The target is a putative toxin-antitoxin system antitoxin component (TIGR02293 family) from Chitinivorax, possibly a single domain of the protein.

Target sequence: MPQAKPFTFVAVEAQDDGDDYSRLSQLLAIPVNDELGLAEQISAGLPLAAVAMLTNAGIKRSEIISLVAPARTLQHRQSKGEPLNPEESERAVRLARVLTQAEVVFAEHEAAIAWLRRPLQRFNGKSPLDMLKTDVGCRLVENYLNEIDEGYAA

Starting minibinder sequence: DEEIEEIKEEVQQSYSNALNVKKTAKAILAAADEDDDDDDDDKLEFAKNWKALVKQIFDHAKRLIKRKFKDPELLELAEKLLEQAMEQILQ

Computed backbone of the complex, before any changes:
Amino acid sequence: MPQAKPFTFVAVEAQDDGDDYSRLSQLLAIPVNDELGLAEQISAGLPLAAVAMLTNAGIKRSEIISLVAPARTLQHRQSKGEPLNPEESERAVRLARVLTQAEVVFAEHEAAIAWLRRPLQRFNGKSPLDMLKTDVGCRLVENYLNEIDEGYAA
Amino acid sequence: DEEIEEIKEEVQQSYSNALNVKKTAKAILAAADEDDDDDDDDKLEFAKNWKALVKQIFDHAKRLIKRKFKDPELLELAEKLLEQAMEQILQ
């Protein structure tokens, strides 16, 4: 039987090695280091703490309800102590990845949040957040963020 | 022993995330008297519930480990480490 020695837990400050999964881990409060691990997290279902972390990061409750899971569903899961299901988890991860990408492109968290809410003519008056309701819309947002990062603003 | 190291890494990540929740919550509560309105209700709710969020983080980690590992001794080690980490945060 392995002995449970006192384990010294070290505060791991913000990692500076450029690992996308470090920010996702922090933003969703999940232990993830690579894409396979992220797939396992989604399959298992994210904790409701991930939703709370997204709202703390500046995502409004109404946006969570629109993008991740309906209010009645979230209330039910909270009352039962249940995680998100895989589909809801995938939508939460989608939001977190786009937020992370925007943080890199705009170099500042509040600027990223503001941009995600801005109605854009290239999206027919929808905001980047509104576009995240579909996988195709998410790819359009990601492509536009890449264009901005490379200096191809349209 | 690779499995033990994987368990320790997941516990360490969960600890770091829970510590971030605690620090963020305490910072929010320390600043709350500056602005007694309104749009910060979501932040204040986060801060008032931080212990429940910490418990959710560690419960999630426990559930993941139980999906990955079947060895009862590894599961016992993981549960002990998660309990120690959570207690250290909640003190």

All structures and outcomes here are computational predictions, and none has been confirmed by experiment.

## Variant 1: Q56Y

Gln56, in the binder's second helix, hydrogen bonds to the backbone of target Ala49. With Q56Y, the variant scores below the starting design, which remains the current lead. Tyr56 rests against target Leu48 but makes no bond to Ala49. The rigid ring is probably too bulky to place its hydroxyl near that backbone.

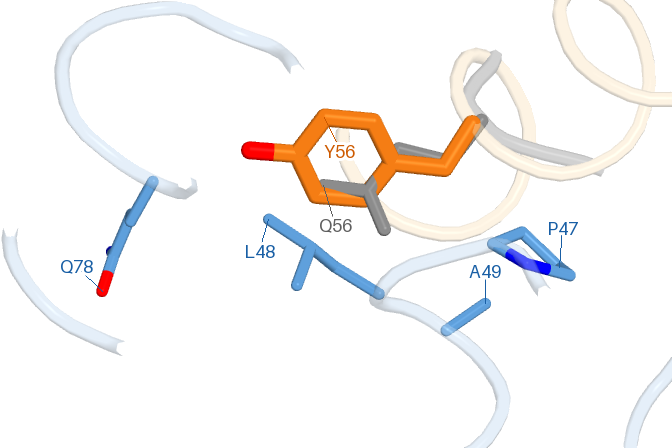
Q56Y beside target Pro47, Leu48, Ala49 and Gln78, with the old side chain in gray, the new one in orange and target residues in blue. In every panel, a dashed line is a polar contact in that particular model; the text follows the consensus of the predictions, so the two can differ.

## Variant 2: Y15K, V21W, F46T

These mutations replace binder Tyr15, which lies against target Phe9 and Val10; Val21, which meets target Met53; and Phe46, which covers target Ala52, Met53 and Asn56. Predicted affinity decreases. Trp21 reaches target Ala52 and Met53, and Thr46 hydrogen bonds to target Gln78, but Lys15 finds no stable partner. The binder's first helix also loses backbone bonds to target Val10 and Val12. Removing two aromatic rings from largely nonpolar patches is a plausible cause, though the three effects cannot be separated.

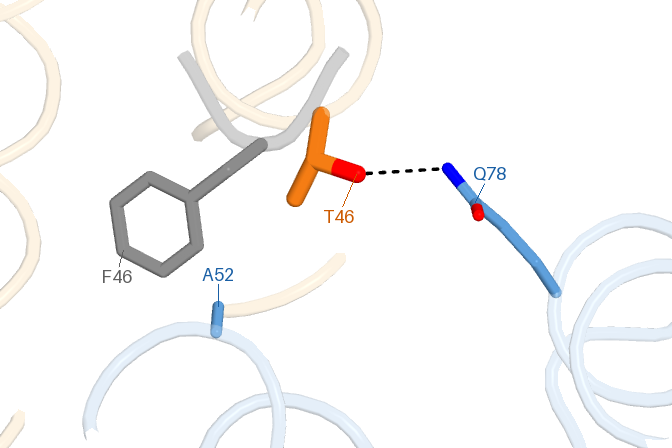
F46T with target Ala52 and Gln78, the old binder superimposed on the new pose.

## Variant 3: H60W, Q88V

Binder His60, in the second helix, hydrogen bonds to target Gln41 and sits against Leu46 and Pro47, while binder Gln88 only grazes target Phe9. The variant underperforms by a wide margin in silico. Trp60 contacts target Ile30, Pro31, Gln41 and Pro47 and bonds to the Gly45 backbone, yet the Gln41 bond disappears, as do bonds made by binder Gln13, Gln56 and Arg63. Val88 remains marginal, so the likelier culprit is the large indole displacing its neighbors.

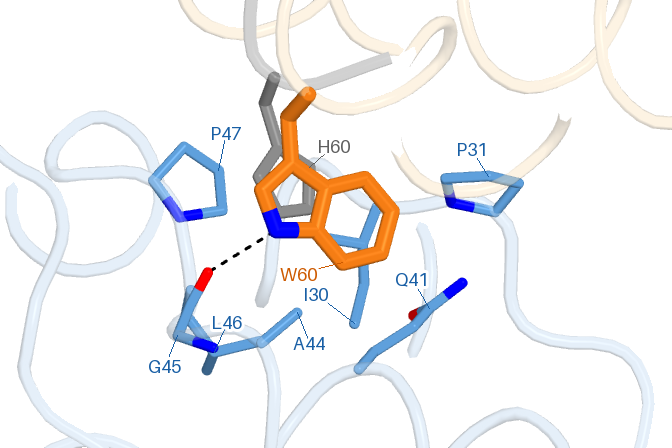
H60W among target Ile30, Pro31, Gln41 and Ala44 through Pro47.

## Variant 4: N17W, Q88Y

Asn17, in the binder's first helix, hydrogen bonds to target Ser25 and the Ile30 backbone and touches Ala29. Its mutation is paired with another at the peripheral Gln88. The result is expected to be a weaker binder. Trp17 spreads over target Ser25, Ala29, Ile30 and Pro31 without hydrogen bonding, and binder Gln13 loses its hold on the same region. Tyr88 gains a bond to target Lys5, which seems not to make up for the disrupted polar network.

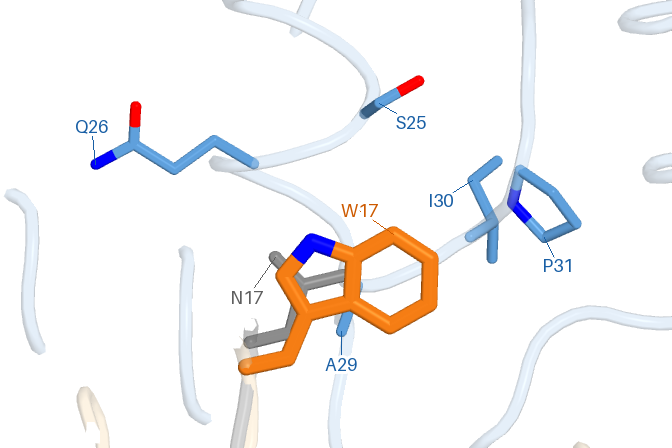
N17W next to target Ser25, Gln26, Ala29, Ile30 and Pro31.

## Variant 5: E9S, T24I

Both positions lie in the binder's first helix, where Glu9 brushes target Asn33 and Thr24 brushes target Asn56. This variant outperforms the current lead in silico and replaces it, so both mutations carry forward. Ser9 stays marginal, whereas Ile24 settles against target Asn56. Its larger nonpolar side chain may fill a gap that threonine leaves, although removing the charge at position 9 could also contribute.

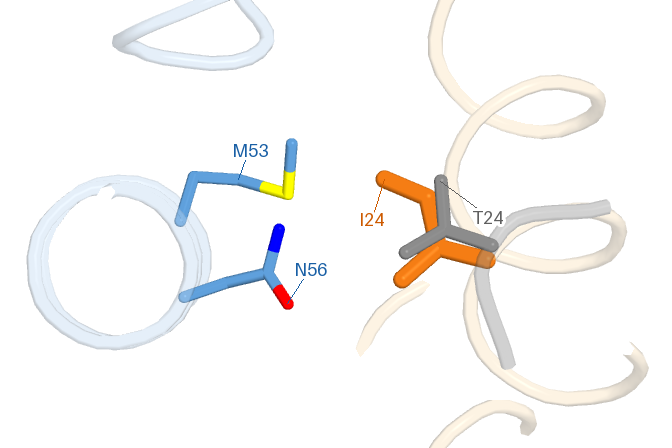
T24I near target Met53 and Asn56.

## Variant 6: L81E

Leu81, in the binder's third helix, leans on target Phe7. L81E leaves predicted affinity essentially unchanged, and the current lead stays. Glu81 gives up Phe7 and only skims target Lys5. The leucine contact may be worth little, or a nearby opposite charge may offset its loss.

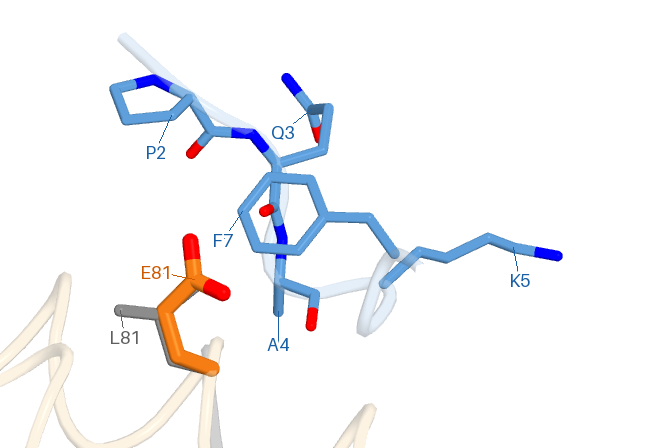
L81E alongside target Pro2 through Lys5 and Phe7.

## Variant 7: I24L, R63F, K68R

Binder Ile24 touches target Asn56, and Lys68 forms a salt bridge with target Glu40. Binder Arg63 hydrogen bonds to the backbone of target Ala44 and Gly45 and lies against Pro83. The triple mutant scores below the current lead. Leu24 keeps its contact, but Arg68 loses the salt bridge and Phe63 merely rests on Ala44. Phenylalanine has no side-chain donors for backbone carbonyls, so lost polar contacts offer a reasonable explanation.

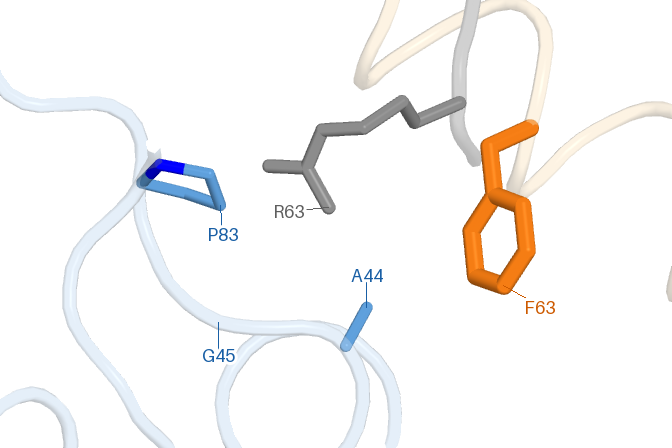
R63F with target Ala44, Gly45 and Pro83.

## Variant 8: L19W

Leu19, in the binder's first helix, makes only glancing contact with target Ala11 in the current lead. L19W scores about the same and is not kept. Trp19 sits more fully on Ala11, while binder Ser16 loses nonpolar contact with target Ala11 and Val12. The added bulk appears to redistribute contact along this edge without improving the fit.

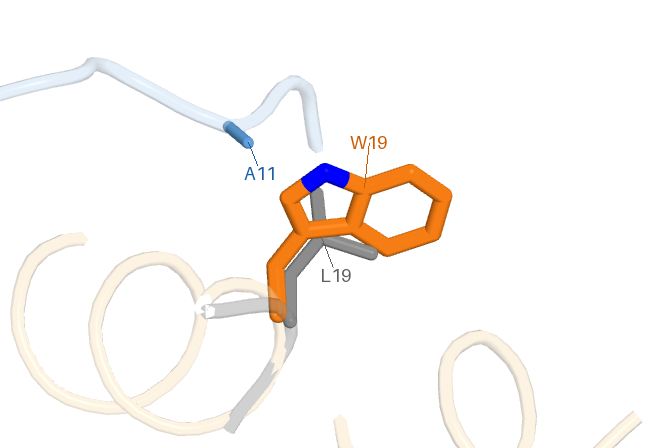
L19W beside target Ala11.

## Variant 9: N17Y, L19F

Here aromatic rings replace binder Asn17, with its bonds to target Ser25 and Ile30, and Leu19, at the fringe of target Ala11. Predicted affinity holds roughly steady, and neither mutation carries forward. Tyr17 bonds to both of those partners and covers target Ala29, Ile30 and Pro31, while Phe19 meets Ala11. Binder Gln13 loses target Pro31 and Val32. Preserved hydrogen bonding may explain why this variant is tolerated and the Trp17 variant is not.

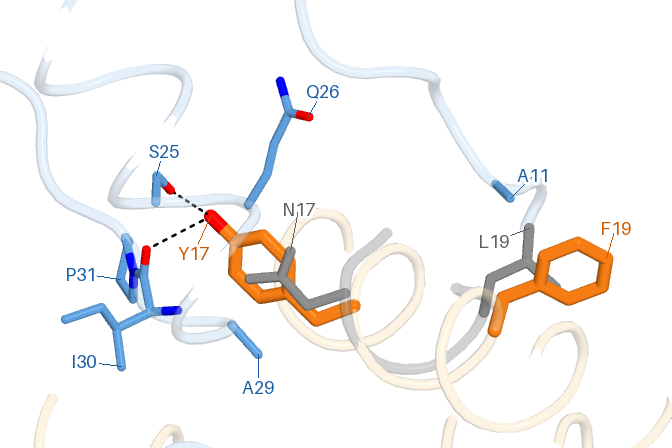
N17Y and L19F with target Ala11, Ser25, Gln26 and Ala29 through Pro31.

## Variant 10: Y15F, N17K

Y15F removes the hydroxyl from the binder ring lying on target Phe9 and Val10, and N17K replaces the amide that bridges target Ser25 and Ile30. The pair underperforms in silico. Phe15 keeps the ring contacts, and Lys17 still bonds to Ser25 but no longer to Ile30. Binder Gln13 also loses its bond to target Val32. The thinner polar network is the more visible cost, though a role for the hydroxyl cannot be excluded.

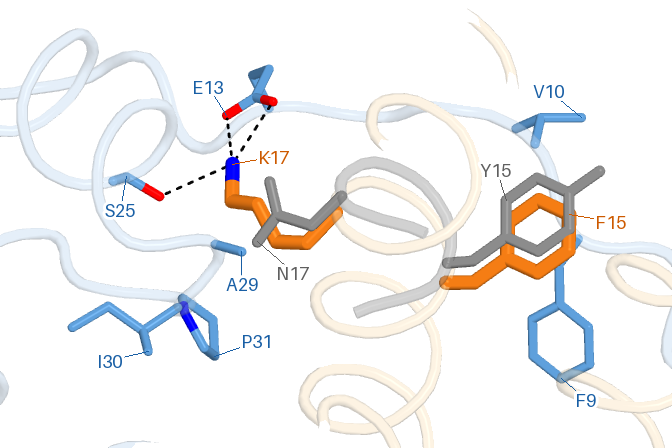
N17K and Y15F with target Phe9, Val10, Glu13, Ser25 and Ala29 through Pro31.

## Variant 11: R63V, L81Y

Binder Arg63 bonds to the backbone of target Ala44 and Gly45, and binder Leu81 contacts target Phe7. With both mutated, predicted affinity falls. Tyr81 still meets Phe7, but the short Val63 has no lasting contact with the target. Since position 81 tolerates even glutamate, suspicion falls on the loss of arginine's reach and donor groups.

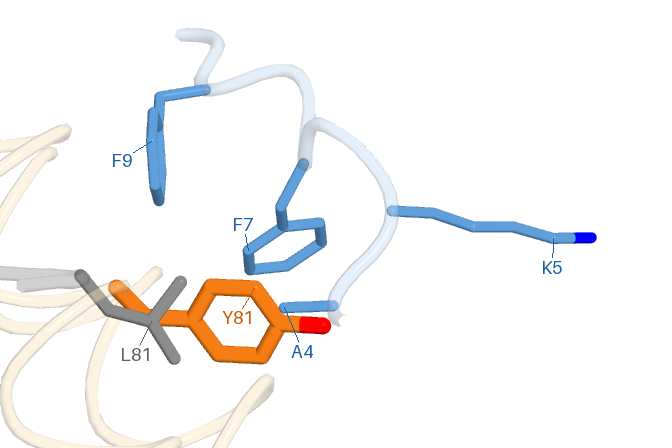
L81Y near target Ala4, Lys5, Phe7 and Phe9.

## Variant 12: S16Y, F46W

Binder Ser16 fits against target Ala11 and Val12 and bonds to the Val12 backbone, while binder Phe46 covers target Ala52, Met53 and Asn56. Enlarging both gives what is expected to be a weaker binder. Tyr16 trades the backbone bond for one to target Gln26, and Trp46 loses Met53. Both sites may already suit the size of their original residues.

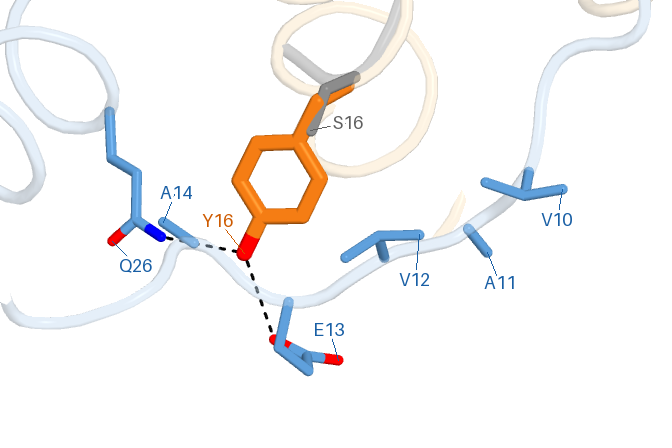
S16Y with target Val10 through Ala14 and Gln26.

## Variant 13: E10R, L53A, L64Y

Binder Glu10 lightly touches target Pro31. In the binder's second helix, Leu53 sits on target Ala49 and Ala52, and Leu64 on target Pro31 and Gln41. The variant scores below the current lead. Arg10 remains peripheral, Ala53 scarcely reaches Ala49, and Tyr64 leaves Pro31 and bonds to target Glu40. A gap left by Leu53 is one likely cost, and the bulk of Tyr64 may be another.

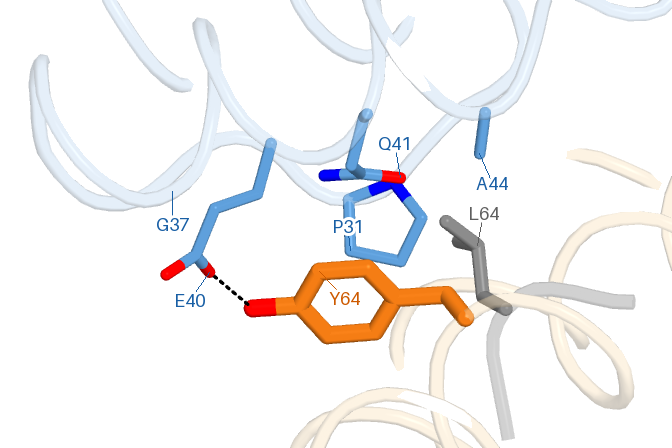
L64Y among target Pro31, Gly37, Glu40, Gln41 and Ala44.

## Variant 14: V21A

Val21, in the binder's first helix, is only just in contact with target Met53 in the current lead. V21A lowers predicted affinity. Ala21 retains a similarly faint contact, and the variant even gains contacts elsewhere, so these do not explain the result. Valine may help support the binder's own packing.

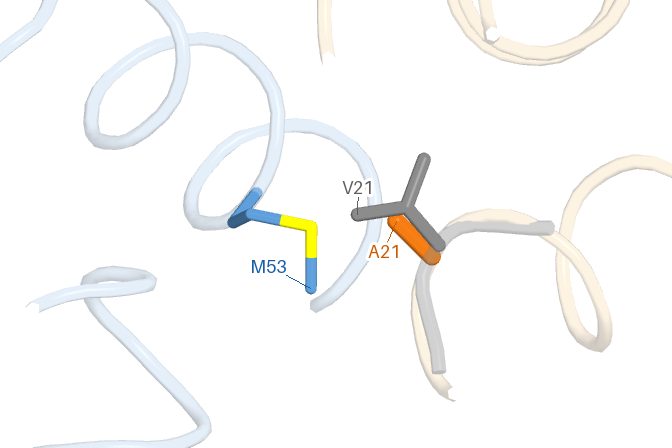
V21A beside target Met53.

## Variant 15: Q56S

In the current lead, binder Gln56 lies against target Leu48 and bonds to the Ala49 backbone. Q56S increases predicted affinity, and the variant becomes the current lead. Ser56 keeps the bond with a much shorter side chain, and binder Glu10, Ile24 and His60 gain contact with target Pro31, Met53 and Gln41, respectively. A small polar residue probably lets the surfaces seat more closely, which also fits the decline with tyrosine here.

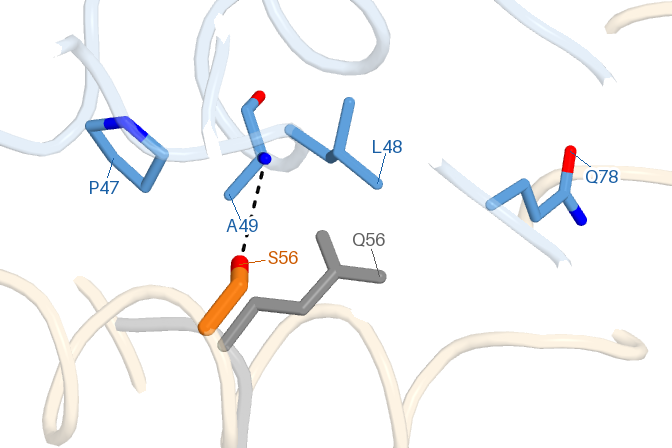
Q56S with target Pro47, Leu48, Ala49 and Gln78.

## Variant 16: L64E

This mutation puts a charge at binder Leu64, which rests on target Pro31 and Gln41. The variant underperforms in silico. Glu64 keeps only Gln41, while binder Arg63 loses its bond to target Gly45 and binder Arg67 loses target Ser43 and Ala44. A carboxylate is probably unwelcome in this partly nonpolar spot near target Glu40.

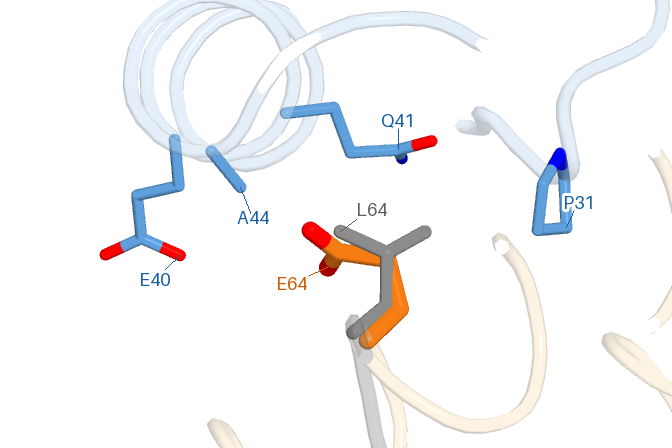
L64E near target Pro31, Glu40, Gln41 and Ala44.

## Variant 17: D1S, H60N, L64V

Binder Asp1 has no consistent target contact. His60 now touches target Ile30, Gln41 and Pro47 and bonds to Gln41 and the Gly45 backbone, while Leu64 meets target Pro31 and Gln41. The variant is expected to be a stronger binder and becomes the current lead, with all three mutations.

Ser1 stays clear of the target, Asn60 preserves both hydrogen bonds, and Val64 retains Gln41. Binder Arg67 gains a salt bridge to target Glu40, although Asn17 loses its bond to target Ile30. Smaller side chains may let the second helix sit better, but no single mutation can be credited.

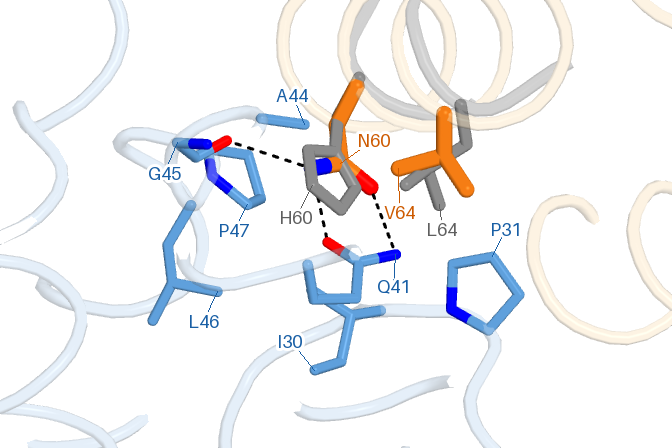
H60N and L64V among target Ile30, Pro31, Gln41 and Ala44 through Pro47.

## Variant 18: K80E

Lys80, in the binder's third helix, makes no persistent contact with the target. Reversing its charge with K80E leaves the variant level with the current lead in silico, and the mutation is not kept. Glu80 only brushes target Gln3, suggesting that charge matters little at this outlying position.

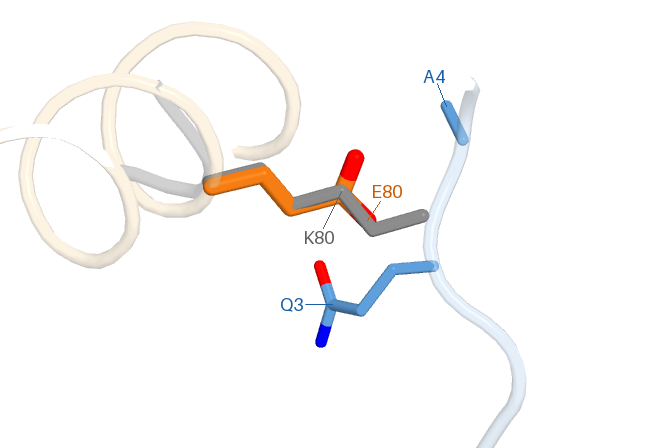
K80E near target Gln3 and Ala4.

## What the predictions favor

The best design overall is variant 17, carrying D1S, E9S, T24I, Q56S, H60N and L64V. It scores far above the starting design, and its interface is predicted with confidence.

Final sequence: SEEIEEIKSEVQQSYSNALNVKKIAKAILAAADEDDDDDDDDKLEFAKNWKALVKSIFDNAKRVIKRKFKDPELLELAEKLLEQAMEQILQ

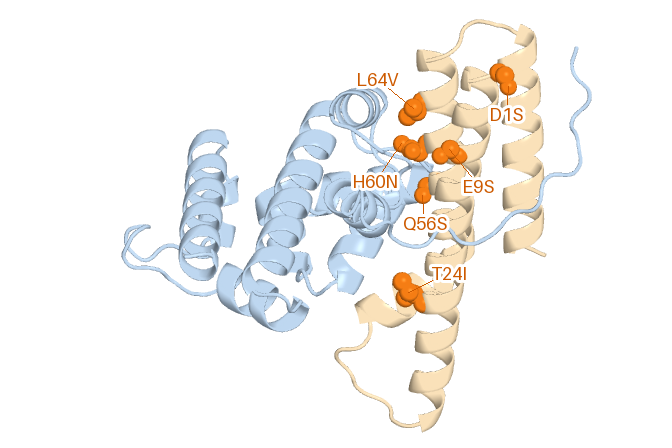
The whole final complex, with the target in pale blue, the binder in pale orange and side chains that differ from the start as orange spheres.

Along the binder's first helix, the predictions favor combining nonpolar cover with backbone hydrogen bonds. Binder Val11 and Tyr15 lie on target Phe9, while Gln12 and the small Ser16 bond to the backbone of the same target loop. Binder Gln13 and Asn17 supply polar groups for the region around target Ser25. The patch formed by target Ala49, Ala52, Met53 and Asn56 appears to suit the nonpolar binder residues Ile24, Phe46 and Leu53, and Val21 is worth retaining nearby.

Along the second helix, the models favor compact side chains: polar Ser56 and Asn60 for the target backbone at Ala49 and Gly45, and nonpolar Val64 against target Gln41. Long, positive side chains suit binder positions 63 and 67, reaching the backbone of target Ala44 and Gly45 and the charge of target Glu40. Of the favorable mutations, only Q56S is tested alone.

The predictions argue against large aromatics at binder positions 56, 60 and 64, a negative charge at 64, loss of Arg63, and replacements that strip the hydrogen bonds from 16 or 17, though much of this evidence comes from combined mutations. Binder positions 19, 80 and 81 accept the single substitutions tried, with no predicted gain.